Designing an antibody Fv against a MarR family regulator

The surface covered by this antibody Fv was mostly helical, with acidic patches, a short exposed loop and a stretch mixing hydrophobic and charged side chains. It belonged to a DNA-binding transcriptional regulator of the MarR family from Micrococcales. All structures and outcomes here were computed, and none was tested experimentally.

Target sequence: MAANRPIGFWLRLVDGLINEQFDATVEEHGVTRRQWQIMNVLAEAPATAAELNESLKPFFTQTAEESSAEHLDELLESNWITDDDGKYSLTELGRKSLTLLGDVVDRNRKQVTEGVSDREYEATLDVLQRMARNLGWEG

Starting design: VH: EVQLQQSGPELVKPGASVKVSCKASGYTFTDAIIYWVKQNHGESLEWIAYIVPESGSSFYNQKFQGKATVTLDKSSSTAFMHLNSLTSEDSAVYYCARSDNLLGFWGQGTLVTVSA VL: QAVVTQESALTTSPGETVTLTCRSSTGRVTSRFAANWVQEKPDHLFSGLIGVRNKRNPGVPARFSGSLTGDKAVLTITGAQTEDEAIYFCALNHFSQWVFGGGTKLTVL

Modelled complex:
Amino acid sequence: MAANRPIGFWLRLVDGLINEQFDATVEEHGVTRRQWQIMNVLAEAPATAAELNESLKPFFTQTAEESSAEHLDELLESNWITDDDGKYSLTELGRKSLTLLGDVVDRNRKQVTEGVSDREYEATLDVLQRMARNLGWEG
Amino acid sequence: EVQLQQSGPELVKPGASVKVSCKASGYTFTDAIIYWVKQNHGESLEWIAYIVPESGSSFYNQKFQGKATVTLDKSSSTAFMHLNSLTSEDSAVYYCARSDNLLGFWGQGTLVTVSA
Amino acid sequence: QAVVTQESALTTSPGETVTLTCRSSTGRVTSRFAANWVQEKPDHLFSGLIGVRNKRNPGVPARFSGSLTGDKAVLTITGAQTEDEAIYFCALNHFSQWVFGGGTKLTVL
Repeated sequence: MAANRPIGFWLRLVDGLINEQFDATVEEHGVTRRQWQIMNVLAEAPATAAELNESLKPFFTQTAEESSAEHLDELLESNWITDDDGKYSLTELGRKSLTLLGDVVDRNRKQVTEGVSDREYEATLDVLQRMARNLGWEG
Repeated sequence: EVQLQQSGPELVKPGASVKVSCKASGYTFTDAIIYWVKQNHGESLEWIAYIVPESGSSFYNQKFQGKATVTLDKSSSTAFMHLNSLTSEDSAVYYCARSDNLLGFWGQGTLVTVSA
Repeated sequence: QAVVTQESALTTSPGETVTLTCRSSTGRVTSRFAANWVQEKPDHLFSGLIGVRNKRNPGVPARFSGSLTGDKAVLTITGAQTEDEAIYFCALNHFSQWVFGGGTKLTVL
């Protein structure tokens, strides 16, 4: 029946909606998803452009229009990061801004689970992990 | 429904301080960011700061760094803005607004007049 | 030091389509600019119309729509009504720094 969809449909729909909401959230603060990713990598340690590209490689799409270089230039201009002879790091402003963005992102997560109990949420995670293991995930 | 009720008008002398309150109702206080905005005599708007009620984290327009301090009290669902060392340039109407797809709901404004 | 520029005043008539524009002096207008439109009606009655990704806020009439065209944000009122007479501010956000335009005073005659 058209009213019943398989689990793959719901997984794709929910993941897509979560990503759209996340993108809208960081865009409200004038930040791209790639810039959010760059800042999170730099929060752990300073990195070169090559190291950033390697760390972010799993998130690359097939679009060749967005490179880390353009995003880095904007982050430098905003004074959220600094460049020390090719090694980027967060400024004090960048760290405070990342913390604030993290708080905003966490609030969005609350909205996704509105009307969903903690027990339901944890059960859903458990079920998905078991399905992933049945399909060969080693986590 | 959603309401942001601000404290009443303030008439103060130069050098004084003022504390504007913004009491939220009609929604869960921690669900939305509170923004503070200044409206100058020429009707221009300037963003001052915002505060995340869940964490208490705040972020300021650099122009207002040191002039304004934003705080909140979760138990009363109230946000506050403290303005210090007032001058005639601080005479304006000040608003709180909550984010609901950004700046969706605004308080009624608080007139601050700084006069010798 | 971005400056956000809007038309100072526009006049339209009931039933007409009117467009308001909003530009940044930096020229950096992309999907990541969180262009927001706010309406001020008489006696400091402010309400948000359009937020990020040009989504209308709840309760905003369908005649209000937002778009992003090159280096500018556009607010379109399709079939203006007399109650649409107001001041319209746009706001752009770049790295958590909000900048408001000067506002457009719309007169509906």

Residues are numbered sequentially along each chain, without an antibody numbering scheme. Each design was made from, and compared with, the running best, initially the starting design.

The first design combined heavy-chain T30W and L102R, whose original side chains only grazed target R107 and E28, respectively. The prediction was essentially unchanged, and neither replacement was kept. The larger residues remained just as marginal, suggesting that these positions lay too far out for size or charge to matter much.

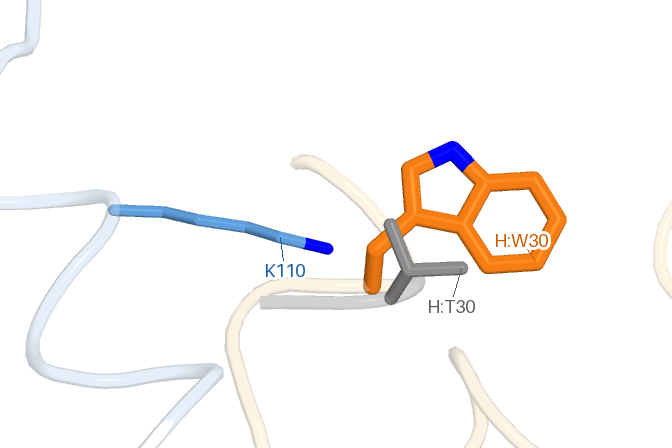
Heavy-chain T30W is shown near target K110, with the old side chain gray, the new one orange and target residues blue. Only one of the repeated predictions is pictured each time, with dashes for its possible hydrogen bonds; the text goes by what most predictions agree on, which may be fewer bonds.

The second design made light-chain R53F and F95K. The arginine had formed salt bridges with target D23 and E27. The phenylalanine had rested against target V31, Q35, E74, L75, S78 and W80, with a backbone hydrogen bond to H29. A large predicted loss followed, and the Fv could no longer be placed reliably. Removing the salt bridges and putting a charge into a partly hydrophobic pocket could each have contributed.

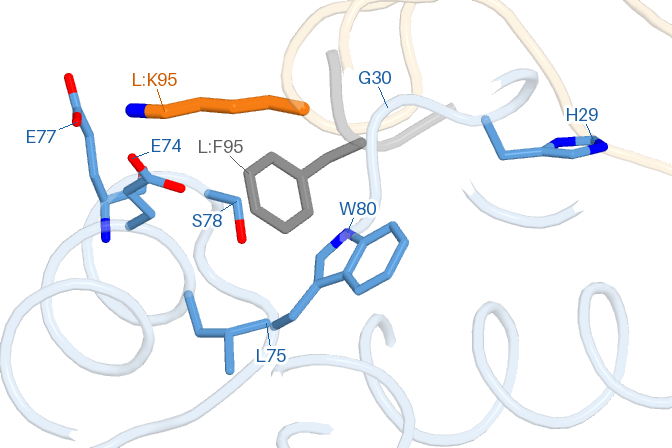
Light-chain F95K is laid onto the earlier design's pose, with target H29, G30, E74, L75, E77, S78 and W80.

Heavy-chain Y50W came next, with light-chain F95N. The tyrosine had hydrogen-bonded to target H29 and lain against H29 and L100, while the phenylalanine occupied the pocket by target W80. This was a predicted loss, with no dependable binding geometry. Tryptophan lacks the tyrosine hydroxyl and asparagine may have underfilled the pocket, but their effects could not be separated.

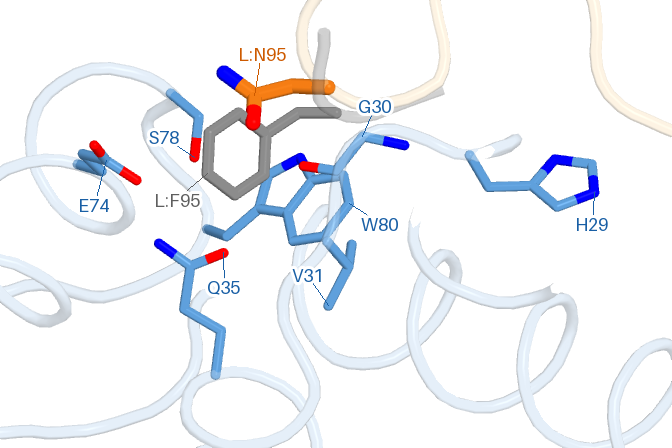
Light-chain F95N is shown with target H29, G30, V31, Q35, E74, S78 and W80.

The fourth design changed the same two aromatics, which flanked target H29, through heavy-chain Y50M and light-chain F95E. It too gave a predicted loss and an uncertain placement. Both rings were gone, and the glutamate may have been repelled by target E74.

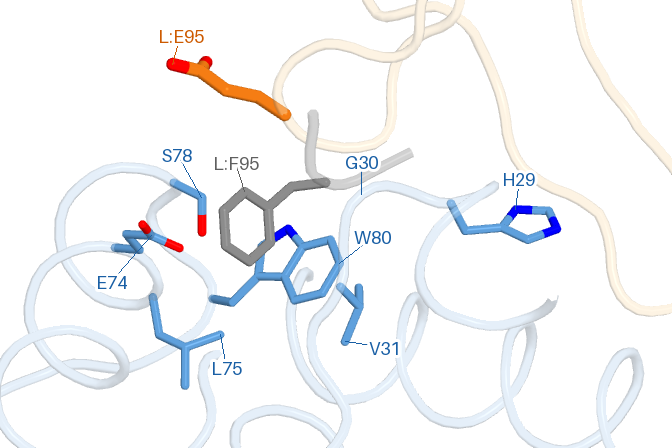
Light-chain F95E is shown with target H29, G30, V31, E74, L75, S78 and W80.

In the fifth design, light-chain S31R accompanied light-chain N93L. The serine had only brushed target E27, whereas the asparagine had contacted target E28 and H29 and hydrogen-bonded to the E28 backbone. The result was a predicted loss, so the starting design remained the running best. No trustworthy complex emerged, although leucine's inability to make that side-chain hydrogen bond offered a possible explanation.

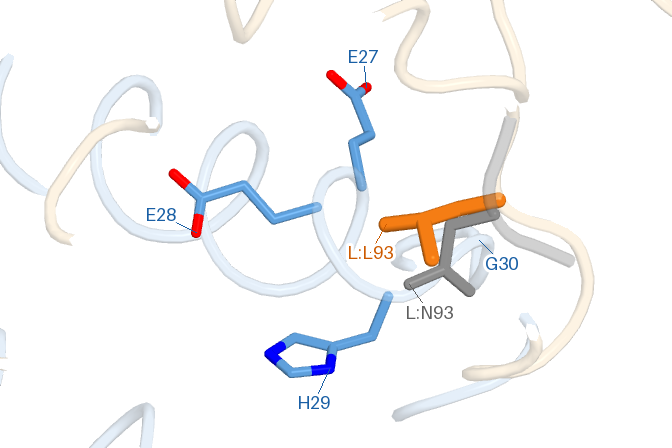
Light-chain N93L is shown with target E27, E28, H29 and G30.

The sixth design introduced heavy-chain I33D and N101F. The isoleucine had leaned on target V104, and the asparagine had no consistent partner. The pair brought a predicted gain and became the running best. The aspartate formed a salt bridge with target R107, despite lying near the like-charged E28. The phenylalanine covered target A24 and T25, and its backbone hydrogen-bonded to E28. Heavy-chain D31 also gained a backbone hydrogen bond to target Q111. The new charge pair and the added buried surface could both have helped.

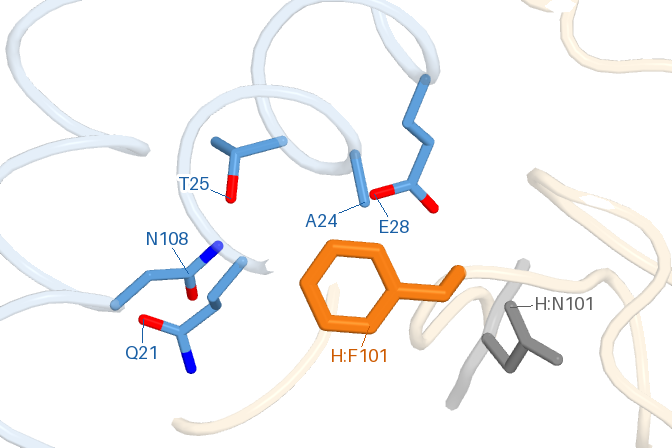
Heavy-chain N101F is shown with target Q21, A24, T25, E28 and N108.

The seventh design paired heavy-chain Y50R with light-chain R53N. The tyrosine had been lying against target H29 and L100, and the arginine had bridged to target D23 and E27. The outcome was a predicted loss. The new arginine hydrogen-bonded to target H29 but no longer met L100, and the asparagine merely skimmed target A24 and E27. That hydrogen bond apparently could not offset the missing hydrophobic contact and salt bridges.

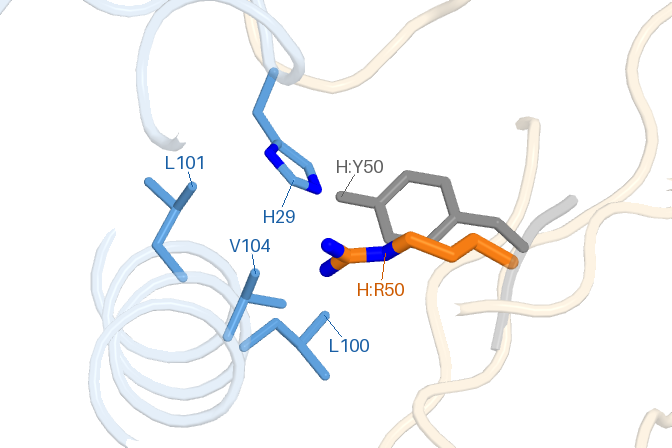
Heavy-chain Y50R is shown with target H29, L100, L101 and V104.

Heavy-chain D33S and light-chain F95H made up the eighth design. The aspartate had paired with target R107, and the phenylalanine had filled its pocket, its backbone now bonded to target G30. There was no appreciable predicted change, and the running best stayed. Serine hydrogen-bonded to target R107. Histidine kept most of the pocket contacts, hydrogen-bonded to target Q35 and S78, and made backbone bonds to both H29 and G30. The replacements may have been individually neutral or may have cancelled.

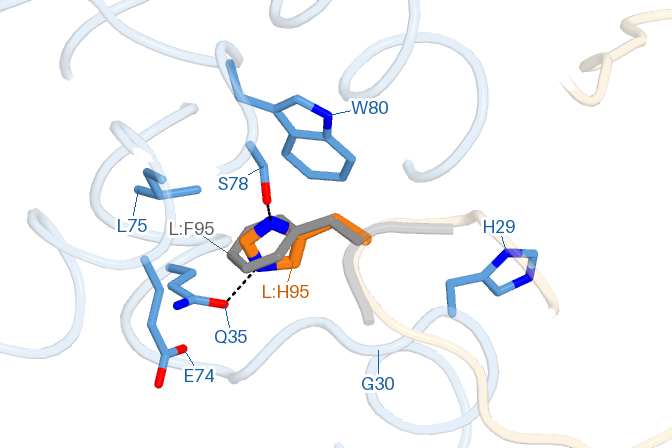
Light-chain F95H is shown with target H29, G30, Q35, E74, L75, S78 and W80.

The ninth design tried heavy-chain V52I and light-chain F95Y. The valine had been at the edge of contact with target L100, V104 and R107, while the phenylalanine reached target V31, Q35 and L75 in its pocket. A predicted loss resulted. Isoleucine settled against target L100 and V104. Tyrosine hydrogen-bonded to target E74 but lost V31, Q35 and L75, suggesting that its hydroxyl kept the ring from seating as before.

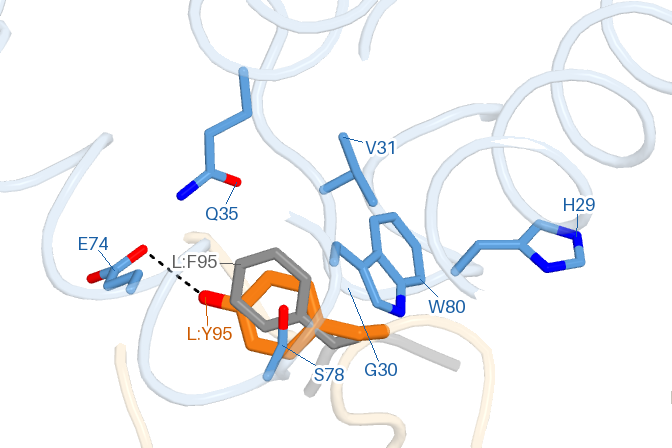
Light-chain F95Y is shown with target H29, G30, V31, Q35, E74, S78 and W80.

Light-chain V52L and F95P followed. The valine had sat against target A24 and E28, and the phenylalanine had supplied both pocket contacts and a backbone bond to target G30. The predicted loss was large, and the binder's position became unreliable. Proline has no backbone NH and restricts loop shape, so it may have disrupted the pairing with the target loop, though crowding by leucine was also possible.

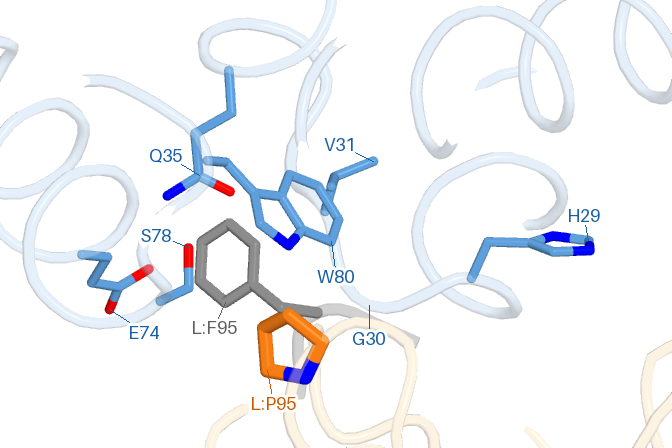
Light-chain F95P is shown with target H29, G30, V31, Q35, E74, S78 and W80.

The eleventh design combined heavy-chain D33I with light-chain F95L, replacing the partner of target R107 and the ring that touched target V31 and Q35. It produced a predicted loss. The restored isoleucine met target V104 again, without a salt bridge. Leucine bonded through its backbone to target H29 and G30 but missed V31 and Q35, and heavy-chain Y50 lost target L100. Poorer charge pairing and looser packing were both plausible causes.

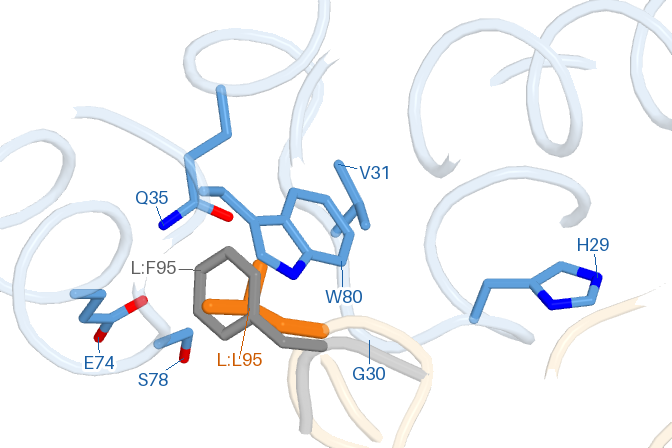
Light-chain F95L is shown with target H29, G30, V31, Q35, E74, S78 and W80.

The twelfth design carried heavy-chain F59M and light-chain V29S. The phenylalanine had touched target L93, S97 and L100, and the valine had no steady contact. This predicted gain made it the new running best. Methionine retained target S97 and L100, while serine stayed out of contact. Nearby, light-chain F33 now rested on target E27, G30 and V31. A shift in that light-chain loop may have helped, since the replaced residues' own contacts did not explain the gain.

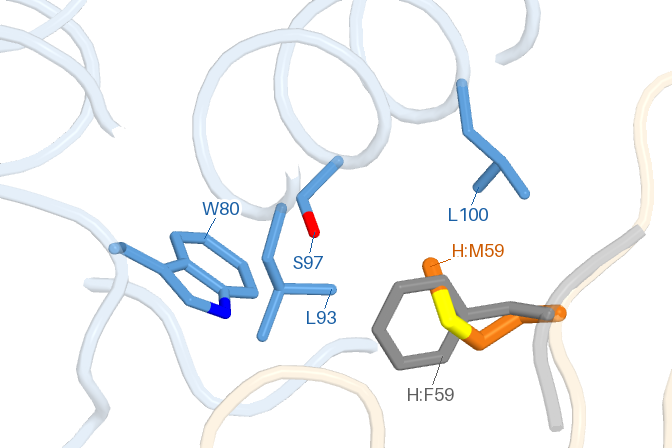
Heavy-chain F59M is shown with target W80, L93, S97 and L100.

The thirteenth design made heavy-chain D100H and light-chain F95H. The aspartate had just reached target E28, and the phenylalanine still occupied the pocket by target W80. Together they yielded a predicted gain and were carried forward. The heavy-chain histidine hydrogen-bonded to target Q111, and the light-chain histidine again added bonds to target Q35, S78 and the H29 backbone. Removing an acid near target E28 may also have helped. Because F95H had appeared earlier with a different partner and no gain, its own share remained uncertain.

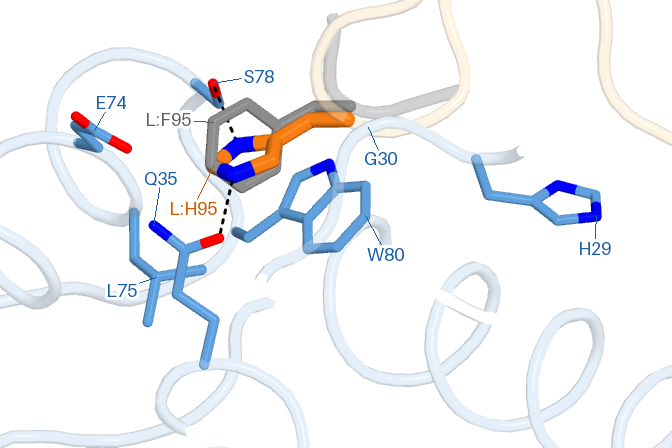
Light-chain F95H is shown with target H29, G30, Q35, E74, L75, S78 and W80.

The fourteenth design joined heavy-chain V52I to light-chain S96F. The valine by then contacted target L100 and V104, and the serine made a backbone bond to target H29. The prediction held level, and neither was adopted. Isoleucine kept the same partners, while phenylalanine spread across target H29, W80, S97, L100 and L101. Light-chain H95 lost its backbone bond to target G30, which may have offset the extra packing.

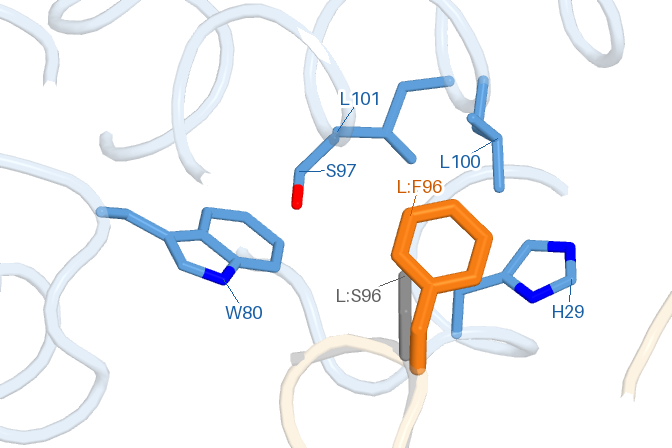
Light-chain S96F is shown with target H29, W80, S97, L100 and L101.

The fifteenth design combined heavy-chain E54A with light-chain S96F. The glutamate had lain against target R107 and formed a salt bridge with K110, while the serine's backbone bonded to target H29. Again there was no clear predicted change, leaving the running best in place. Alanine kept target R107, and phenylalanine repeated its wider contacts while the bond to target G30 again disappeared. The K110 salt bridge therefore seemed dispensable, at least alongside S96F.

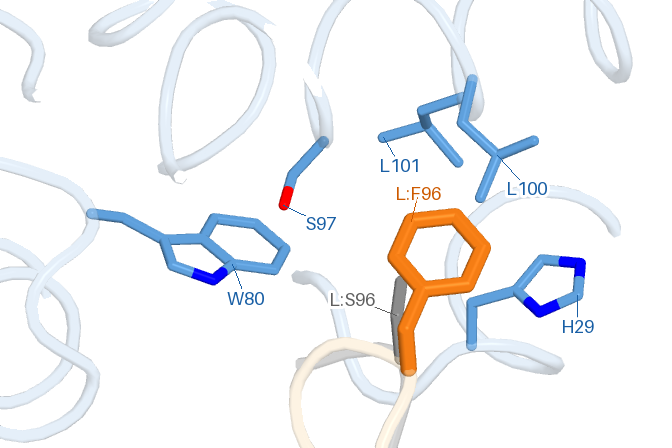
Light-chain S96F is drawn beside target H29, W80, S97, L100 and L101.

The best overall was the thirteenth design, a large predicted gain over the start with a confidently modelled interface. It carried heavy-chain I33D, F59M, D100H and N101F, and light-chain V29S and F95H.

Final design: VH: EVQLQQSGPELVKPGASVKVSCKASGYTFTDADIYWVKQNHGESLEWIAYIVPESGSSMYNQKFQGKATVTLDKSSSTAFMHLNSLTSEDSAVYYCARSHFLLGFWGQGTLVTVSA VL: QAVVTQESALTTSPGETVTLTCRSSTGRSTSRFAANWVQEKPDHLFSGLIGVRNKRNPGVPARFSGSLTGDKAVLTITGAQTEDEAIYFCALNHHSQWVFGGGTKLTVL

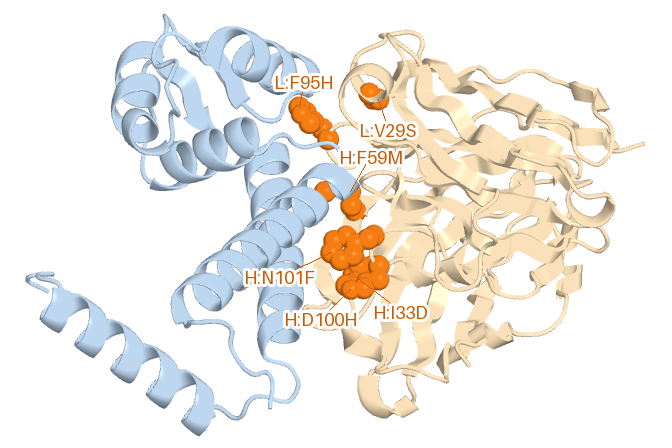
The whole final complex is shown with the target pale blue, the binder pale orange and side chains differing from the start as orange spheres.

Although every replacement was tested in a pair, the predictions favored a consistent arrangement around target E28, H29 and G30. Light-chain N93 supplied a polar side chain for the E28 backbone, and light-chain positions 95 and 96 paired backbone to backbone with that stretch. The pocket by target L75 and W80 suited a compact ring, phenylalanine or histidine, at light-chain 95. Designs with charged residues, asparagine, proline, leucine or tyrosine there all showed predicted losses.

On the heavy chain, the predictions favored tyrosine at 50 and hydrophobic residues at 52 and 59 around target L100, phenylalanine at 101 over target A24 and T25, aspartate or possibly serine at 33 facing target R107, and histidine at 100 reaching target Q111. Light-chain arginines at 32 and 53 complemented the target's acidic patches. Replacing light-chain R53 or heavy-chain Y50 always coincided with a predicted loss and looked best avoided, while added bulk at heavy-chain 30 or light-chain 96 brought no evident benefit.